# Mutations in a nanobody against a leucine-rich repeat protein

The target is a leucine-rich repeat protein from Escherichia coli: MLPTSQLRPSGTFYSNSAETSAGIKSEITPTQIEEARAIGRLYIKDCDIEYLPQLPNEITSVTIENCNNLTTLTGLPVNTQNLSVINCEKLQITDIPSTVKIYILN

The starting nanobody, numbered sequentially along its chain, is: QVQLQESGGGLVQAGDSLRLSCTTSGSTYSINGMGWFRQAPGEEREFGASINSGGYTYYADSVKGRFTISRDNAKNTVYLQMNSLKAEDTAVYYCAAFGGIDDDGRPEDDYWGQGTQVTVSS

A model of the two together, with the target as the first chain:
Amino acid sequence: MLPTSQLRPSGTFYSNSAETSAGIKSEITPTQIEEARAIGRLYIKDCDIEYLPQLPNEITSVTIENCNNLTTLTGLPVNTQNLSVINCEKLQITDIPSTVKIYILN
Amino acid sequence: QVQLQESGGGLVQAGDSLRLSCTTSGSTYSINGMGWFRQAPGEEREFGASINSGGYTYYADSVKGRFTISRDNAKNTVYLQMNSLKAEDTAVYYCAAFGGIDDDGRPEDDYWGQGTQVTVSS
């Protein structure tokens, strides 16, 4: 079940983003991962996780925004096609296959 | 900008089949997948089925084995074949297009159709 009582047109539907209006979330839940698998996309926003959990290969598009404690992407799915990183201060983007289209934004 | 048009809803009896269609128009460059959701009166909208850009399909437990999602890329259309319909399948069915990443690398919103009513009488 989705965590909200209604679905919105914003990128927070199926809440692959770890955002709150009052604080920063500290984990990506199994439910959020299954929702990301279902839609093929994971969007993590405003989360203080230090690492990605191992993500299912059905997720081909990953967006990470304002995750300032995240340092590596070792959990990134092998079938990732698109990776967007927005304002992630500590994140080192290394050892990513050349087949991944990478966007680094601020 | 993506616009979604659902069709195929109606009134049927338990045990019947229906096929819903969802046709997309506009820019589809950033669509990461499509799916079907449903909402019964007084309930939260719930996931039914999805097909992502790589062709992976996923189903809620309540419809698995009875519903089949498929895609015709030449027609920009996603279908939901609903077999063995039950009264509890009565709902407004919404097509969704799951936003991906735009040309600048920023996430896009998801897009929703207006919904099509499916009513299953016993």
């Amino acid at each position: 079940m989705l965590p909200t009582s209604q679905l919105r047109p914003s990128g927070t539907f199926y809440s692959n983003s770890a955002e709150t209006s009052a604080g920063i979330k500290s984990e990506i839940t199994p439910t959020q991962i299954e929702e990301a698998r279902a839609i093929g996309r994971l969007y993590i926003k405003d989360c203080d996780i230090e690492y990605l959990p191992q993500l299912p290969n059905e997720i081909t598009s990953v967006t990470i925004e304002n995750c300032n404690n995240l340092t590596t992407l070792t959990g990134l799915p092998v079938n990732t096609q698109n990776l967007s990183v927005i304002n992630c201060e500590k994140l080192q983007i290394t050892d990513i296959p050349s087949t991944v289209k990478i966007y680094i934004l601020n | 900008q993506v616009q979604l048009q659902e069709s195929g809803g109606g009134l049927v009896q338990a045990g019947d089949s229906l096929r819903l269609s969802c046709t997309t128009s506009g820019s589809t460059y950033s669509i990461n997948g499509m799916g079907w959701f449903r909402q019964a009166p007084g309930e939260e909208r719930e996931f039914g089925a999805s097909i992502n850009s790589g062709g992976y399909t996923y189903y809620a437990d309540s419809v698995k084995g009875r519903f089949t999602i498929s895609r015709d890329n030449a027609k920009n259309t996603v279908y939901l074949q609903m077999n063995s319909l039950k009264a509890e399948d009565t709902a407004v069915y919404y097509c969704a297009a799951f936003g991906g990443i735009d040309d600048d690398g920023r996430p896009e919103d998801d897009y929703w159709g207006q919904g099509t009513q499916v009513t299953v009488s016993s």

All structures here are predictions, and the binding outcomes are computed from them rather than measured.

## N52T

Introducing N52T in CDR2 is predicted to raise binding. The asparagine hydrogen-bonds to the backbone of target E58, whereas threonine only brushes target R37, G40 and E58. Nearby, the contact with target R37 passes from binder Y56 to binder Y58. Losing a hydrogen bond is no obvious route to a gain, so the contacts leave this unexplained. The variant becomes the reference, the best design so far, on which further mutations are made.

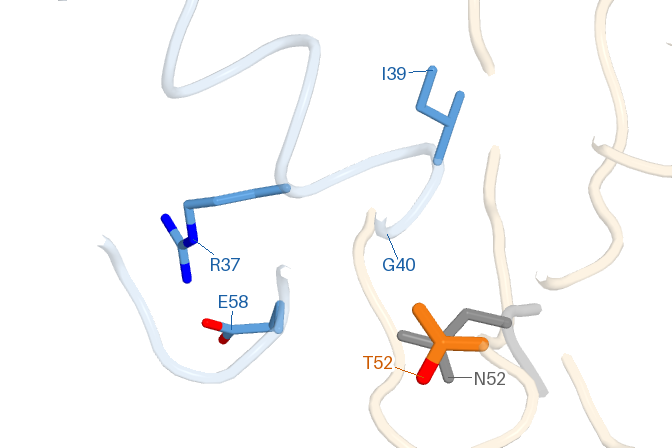
N52T, with the old side chain in gray, the new one in orange and target R37, I39, G40 and E58 in blue. Here and below, any dashes link polar atoms that lie close in one sampled model; only those that persist from model to model count as bonds in the text.

## Y58H, I101T and D110S

The sequence containing Y58H, I101T and D110S is expected to bind far more loosely. In the reference, Y58 in CDR2 lies against target R37 and A38. In CDR3, I101 meets target N82 and Y103, and D110 forms a salt bridge with target R41. The variant cannot be placed reliably on the target. Losing a charge pair and hydrophobic surface together could explain that, but no single mutation can be blamed.

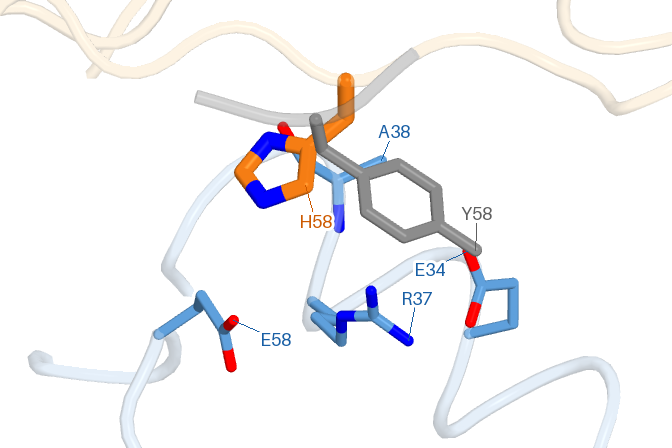
Y58H beside target E34, R37, A38 and E58.

## G105L

The G105L mutation in CDR3 compromises predicted affinity. The glycine's backbone hydrogen-bonds to target S84, on a strand. Leucine gives up that bond and leans on target Y103, which binder I101 no longer contacts. A new contact between framework F37 and target L7 does not compensate. I suspect the loop needs glycine to approach the strand closely.

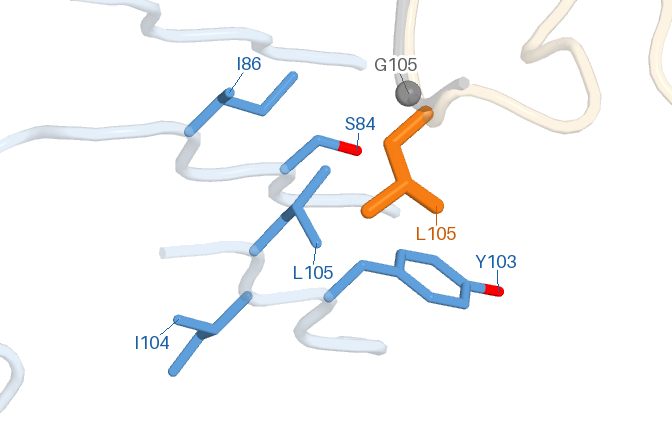
G105L with target S84, I86, Y103 and L105.

## Y58T

The expected effect of Y58T on affinity is beneficial. Tyrosine covers target R37 and A38, both helical, while threonine keeps only A38. The nanobody shifts, so that binder Y56 regains target R37 and binder I101 reaches target S84. The shorter side chain probably lets the binder settle better against the helix. This variant becomes the reference.

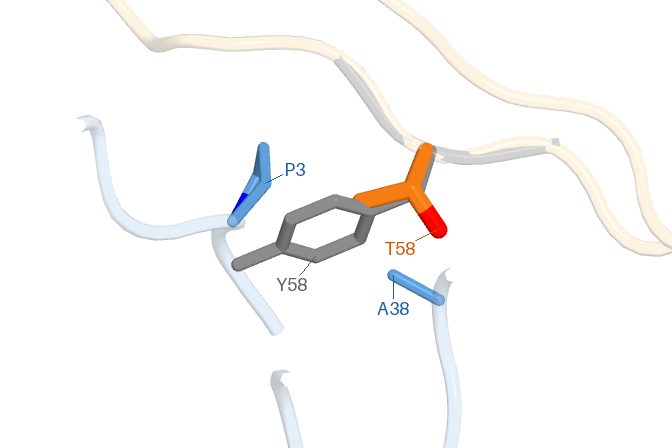
Y58T near target P3 and A38, with the old binder laid onto the new pose.

## I101W, G105L and D110T

With I101W, G105L and D110T in CDR3, predicted binding goes down, and the nanobody adopts a different pose. Isoleucine touches target N82, S84 and Y103, but the larger tryptophan retains only N82. Binder L105 loses the backbone bond to target S84 and just grazes target R8. Binder T110 offers target R41 a neutral hydrogen bond in place of the salt bridge. G105L is already unfavorable alone, so the other two mutations are hard to judge.

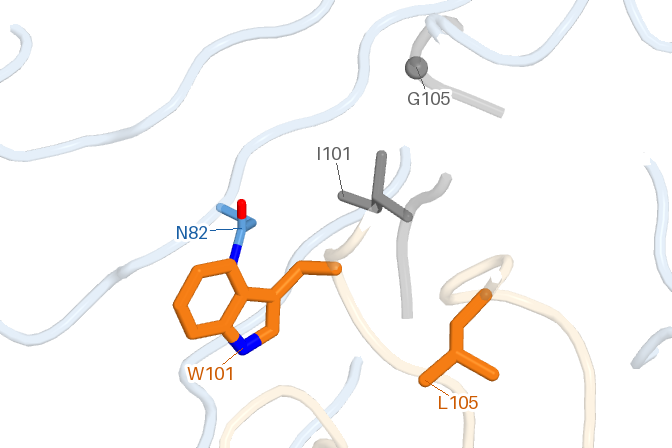
I101W and G105L with target N82, the old binder laid onto the new pose.

## Y29S, D102S and D104S

Together, Y29S, D102S and D104S probably make no difference to predicted binding. Y29 in CDR1 loses a faint contact with target K101. The two CDR3 aspartates only skim the target around Y103, and the serines do likewise, which suggests these positions are peripheral. The pose shifts, bringing framework F47 onto target F13 and binder R106 into a salt bridge with target E65, without net benefit. The reference is unchanged.

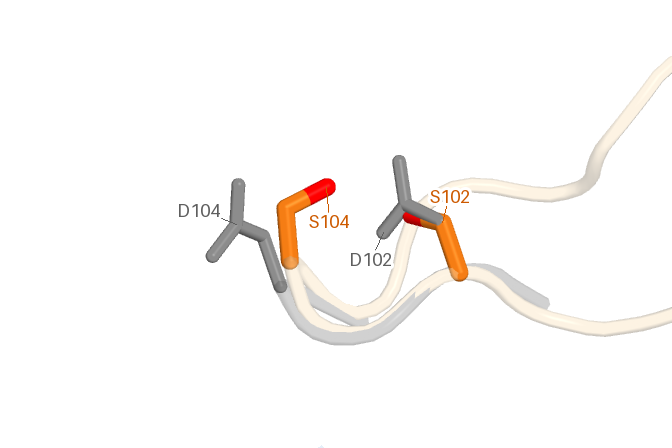
D104S and D102S, with no target residue close enough to be drawn.

## G33Y

Introducing G33Y in CDR1 is predicted to lower binding sharply. The glycine makes slight contact with target I39, and with tyrosine there is no dependable model of the complex. There is probably no room for a ring here. A position with almost no contacts can still matter because it is small.

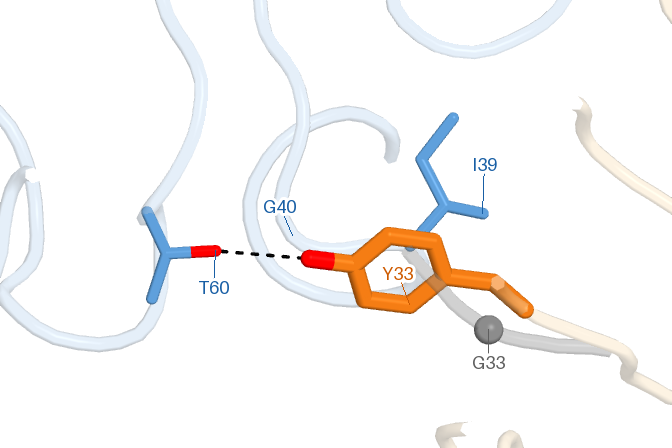
G33Y with target I39, G40 and T60.

## Y56F

The sequence containing Y56F is expected to bind about as tightly as the reference. Both rings at this CDR2 position rest against target R37 and E58, so the hydroxyl appears dispensable. Binder I101 loses its contact with target S84 at no evident cost. The reference keeps tyrosine.

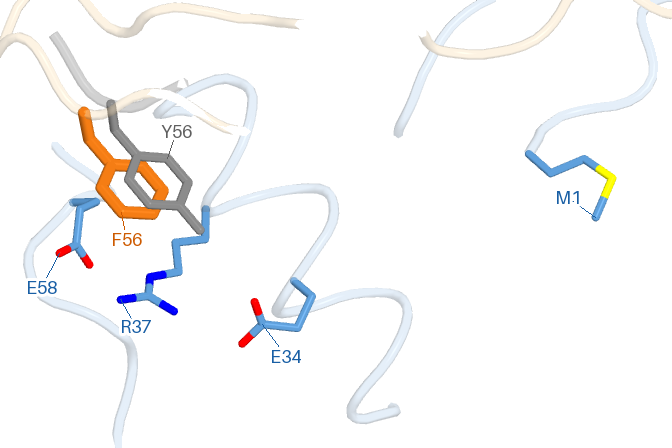
Y56F with target M1, E34, R37 and E58.

## Y56F, D104S and P107L

Combining Y56F, D104S and P107L boosts predicted affinity. F56 preserves the contacts with target R37 and E58, and S104 stays as marginal as the aspartate. In CDR3, P107 lies on target Y43 and T63, whereas leucine lies on target R41 and Y43, where it could cover the arginine's aliphatic stem and the tyrosine ring. That makes P107L my likeliest explanation, although it is not tested alone. All three mutations pass into the new reference.

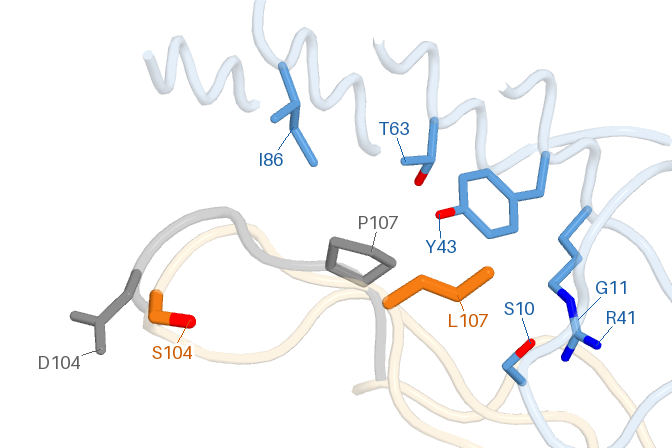
P107L and D104S with target R41, Y43, T63 and I86.

## L107I

For L107I, the expected effect on affinity is detrimental. Isoleucine meets the same target residues as leucine, R41 and Y43, but the pose shifts and binder I101 loses target S84. That contact also disappears harmlessly with Y56F, so it is a weak explanation. Branching closer to the backbone may simply fit this spot less well.

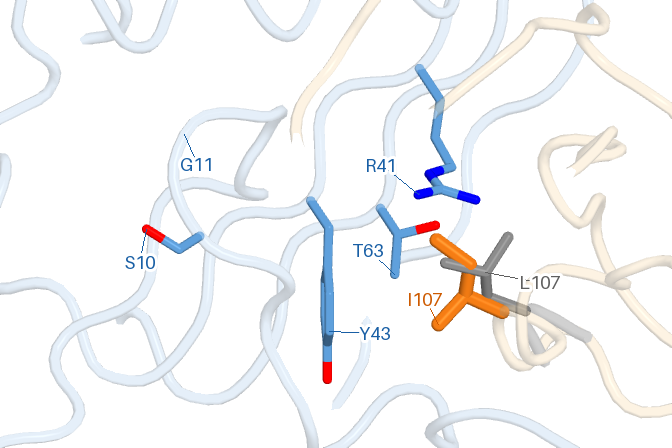
L107I with target R41, Y43 and T63.

## N32G, Y59F and R106S

Predicted binding moves downward with N32G, Y59F and R106S. N32 in CDR1 sits against target G40 and R41, while glycine makes only glancing contacts with target I39, G40 and T60. Shortening R106 in CDR3 removes its contact with target L105. Position 59 in CDR2 has no consistent contact with either side chain. Framework W112 picks up target L7, but the two truncations plausibly cost more than that returns.

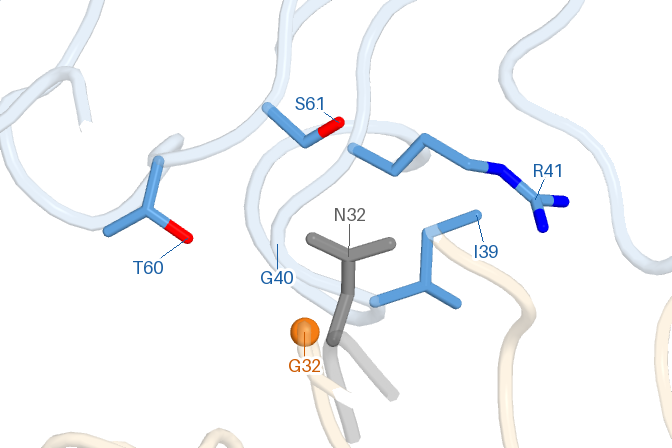
N32G with target I39, G40, R41 and T60.

## Y29S, T52N and F56Y

The combination of Y29S, T52N and F56Y probably impairs binding in the model. Position 29 stays clear of the target. N52 restores the hydrogen bond to the backbone of target E58, and Y56 keeps E58 but loses target R37. Binder N32 trades its contact with target R41 for hydrogen bonds to the backbone of target I39 and G40, and framework F47 gains target A38. Extra hydrogen bonds thus guarantee nothing. The result agrees with the earlier preference for T52, without isolating it.

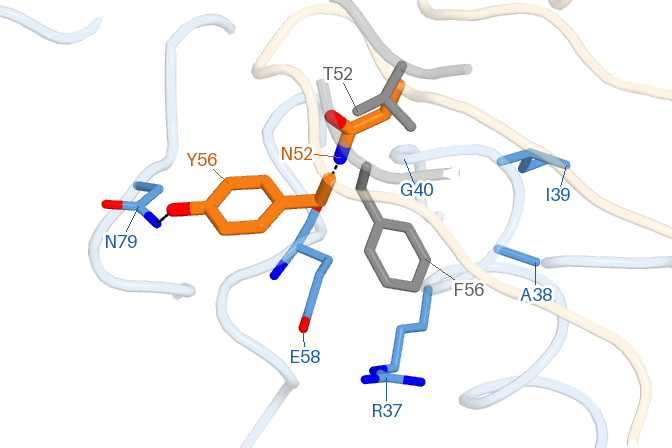
T52N and F56Y with target R37, I39, G40 and E58.

## T52Y

Introducing T52Y is predicted to lower binding severely. Threonine lightly touches the target from R37 to G40, where the helix ends, and the tyrosine variant finds no convincing pose. I read this as a confined space that suits threonine, tolerates asparagine and cannot take a ring.

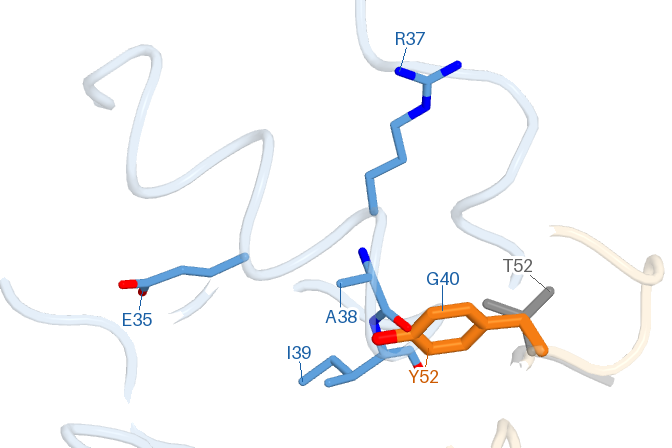
T52Y with target R37, A38, I39 and G40, the variant laid onto the earlier design's pose.

## F56Q

The sequence containing F56Q is expected to bind much more weakly. Glutamine still reaches target E58 but loses target R37. An aromatic face can lie along an arginine in a way that a flexible amide does poorly. Since tyrosine and phenylalanine perform alike in direct comparison, the ring seems to be what counts.

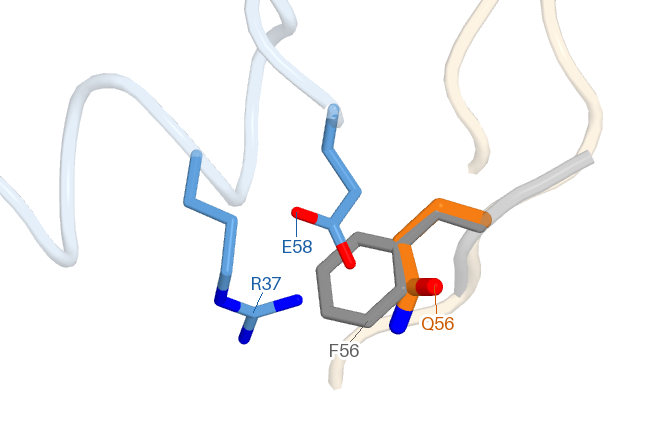
F56Q with target R37 and E58.

## G99R

The G99R mutation in CDR3 badly compromises predicted affinity. The backbone hydrogen bond to target R41 survives, but binder N32 loses its contact with that residue. The small change in contacts hardly accounts for so large a drop. Crowding is a plausible cause, perhaps worsened by placing a positive charge beside the target's arginine.

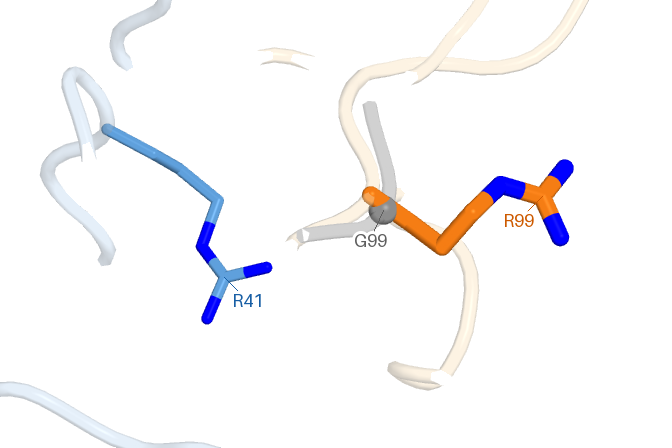
G99R with target R41.

## D102E, G105N and R106L

The expected effect of D102E, G105N and R106L in CDR3 is strongly detrimental. E102 loses the aspartate's light contact with target Y103, and N105 loses the backbone bond to target S84. L106 keeps target L105 and adds target Y103. As the pose shifts, binder N32 gains a hydrogen bond to target T60, while binder L107 leaves target R41. The blame is unassigned, but replacing G105 again coincides with a lost bond and a poorer outcome.

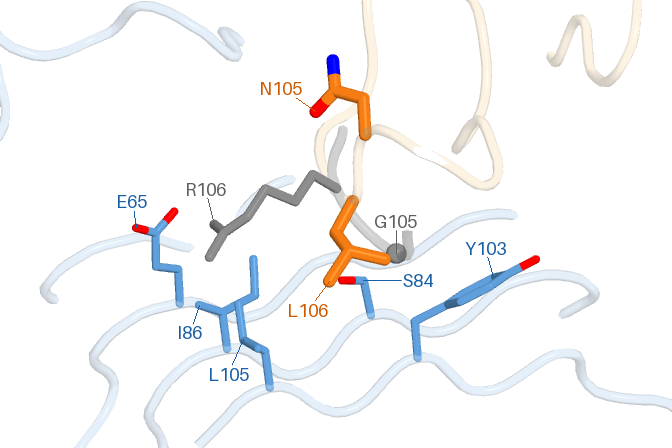
R106L and G105N with target S84, I86, Y103 and L105.

## G99H, S104K and D109G

With G99H, S104K and D109G in CDR3, the predicted direction of binding is downward. H99 keeps the backbone bond to target R41, and K104 only skims target Y103 and L105, as serine does. G109 gives up the aspartate's contact with target P9. The pose shifts and binder L107 loses target R41. Crowding at position 99 would fit both this result and G99R, although D109G may contribute.

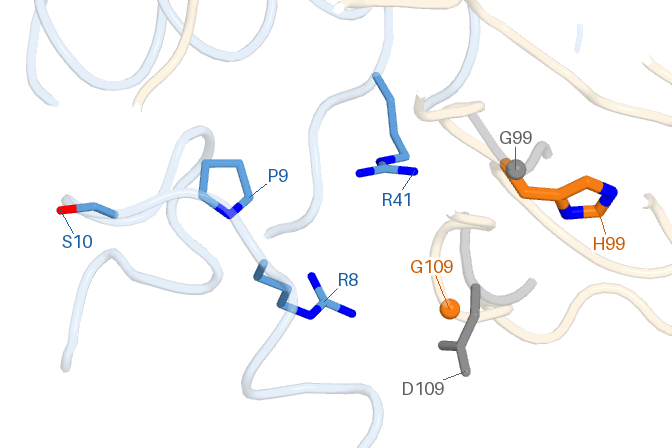
D109G and G99H with target R8, P9, S10 and R41.

## T58W

T58W probably impairs binding, and by a large predicted margin. Tryptophan contacts target A38 just as threonine does, so the contacts alone do not explain the drop. Given that threonine also outperforms tyrosine here, the simplest inference is that bulk keeps CDR2 from seating well against the helix.

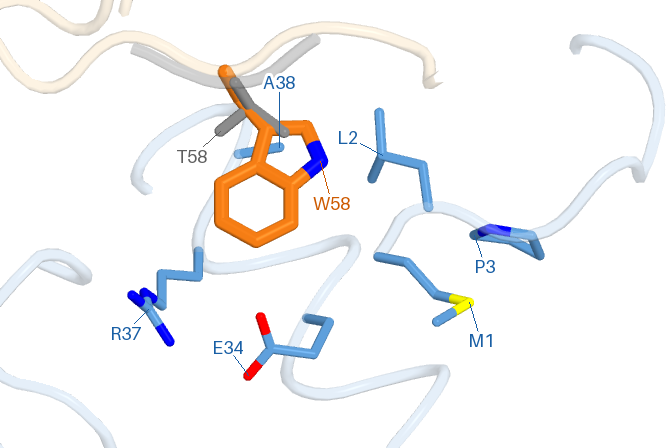
T58W with target P3, E34, R37 and A38.

## The resulting design

The best design carries N52T, Y56F, Y58T, D104S and P107L. It has a confidently modelled interface and is predicted to bind far better than the starting nanobody.

Its sequence is: QVQLQESGGGLVQAGDSLRLSCTTSGSTYSINGMGWFRQAPGEEREFGASITSGGFTTYADSVKGRFTISRDNAKNTVYLQMNSLKAEDTAVYYCAAFGGIDDSGRLEDDYWGQGTQVTVSS

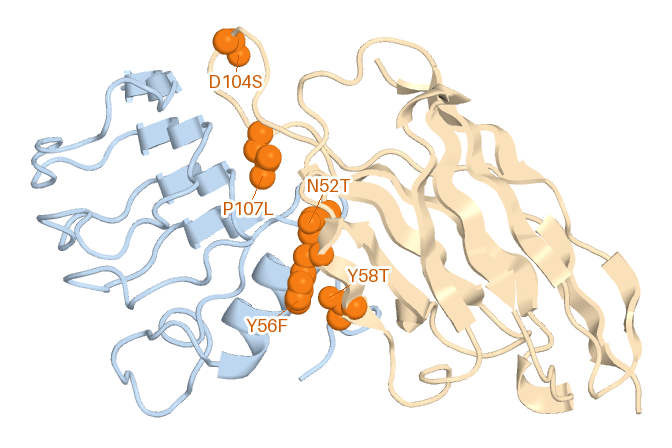
The whole final complex, with the target in pale blue, the binder in pale orange and side chains that differ from the start as orange spheres.

## What the predictions favor

Against the target helix, the predictions favor compact side chains and one ring in CDR2. Threonine does best of those tried at binder positions 52 and 58, while position 56 prefers phenylalanine or tyrosine against target R37 and E58. Binder S50 hydrogen-bonds to the backbone of target A38, and binder F98 covers target L7 and I39, though neither is varied.

On the strands, target R41 is the hub. It receives a backbone hydrogen bond from binder G99, a salt bridge from D110, and contacts from N32 and L107, the last preferred over isoleucine and also covering target Y43. Farther along, binder I101 spans target N82, S84 and Y103, binder G105 bonds to target S84, and binder R106 rests on target L105. Binder N32, I101, R106 and D110 look worth keeping, although they are changed only in combinations. Binder positions 29, 102 and 104 appear to accept serine.

The predictions argue against replacing the binder's glycines at 33, 99 and 105, putting large rings at 52 or 58, or removing the ring at 56. Overall, they favor a close fit over added bulk or extra hydrogen bonds.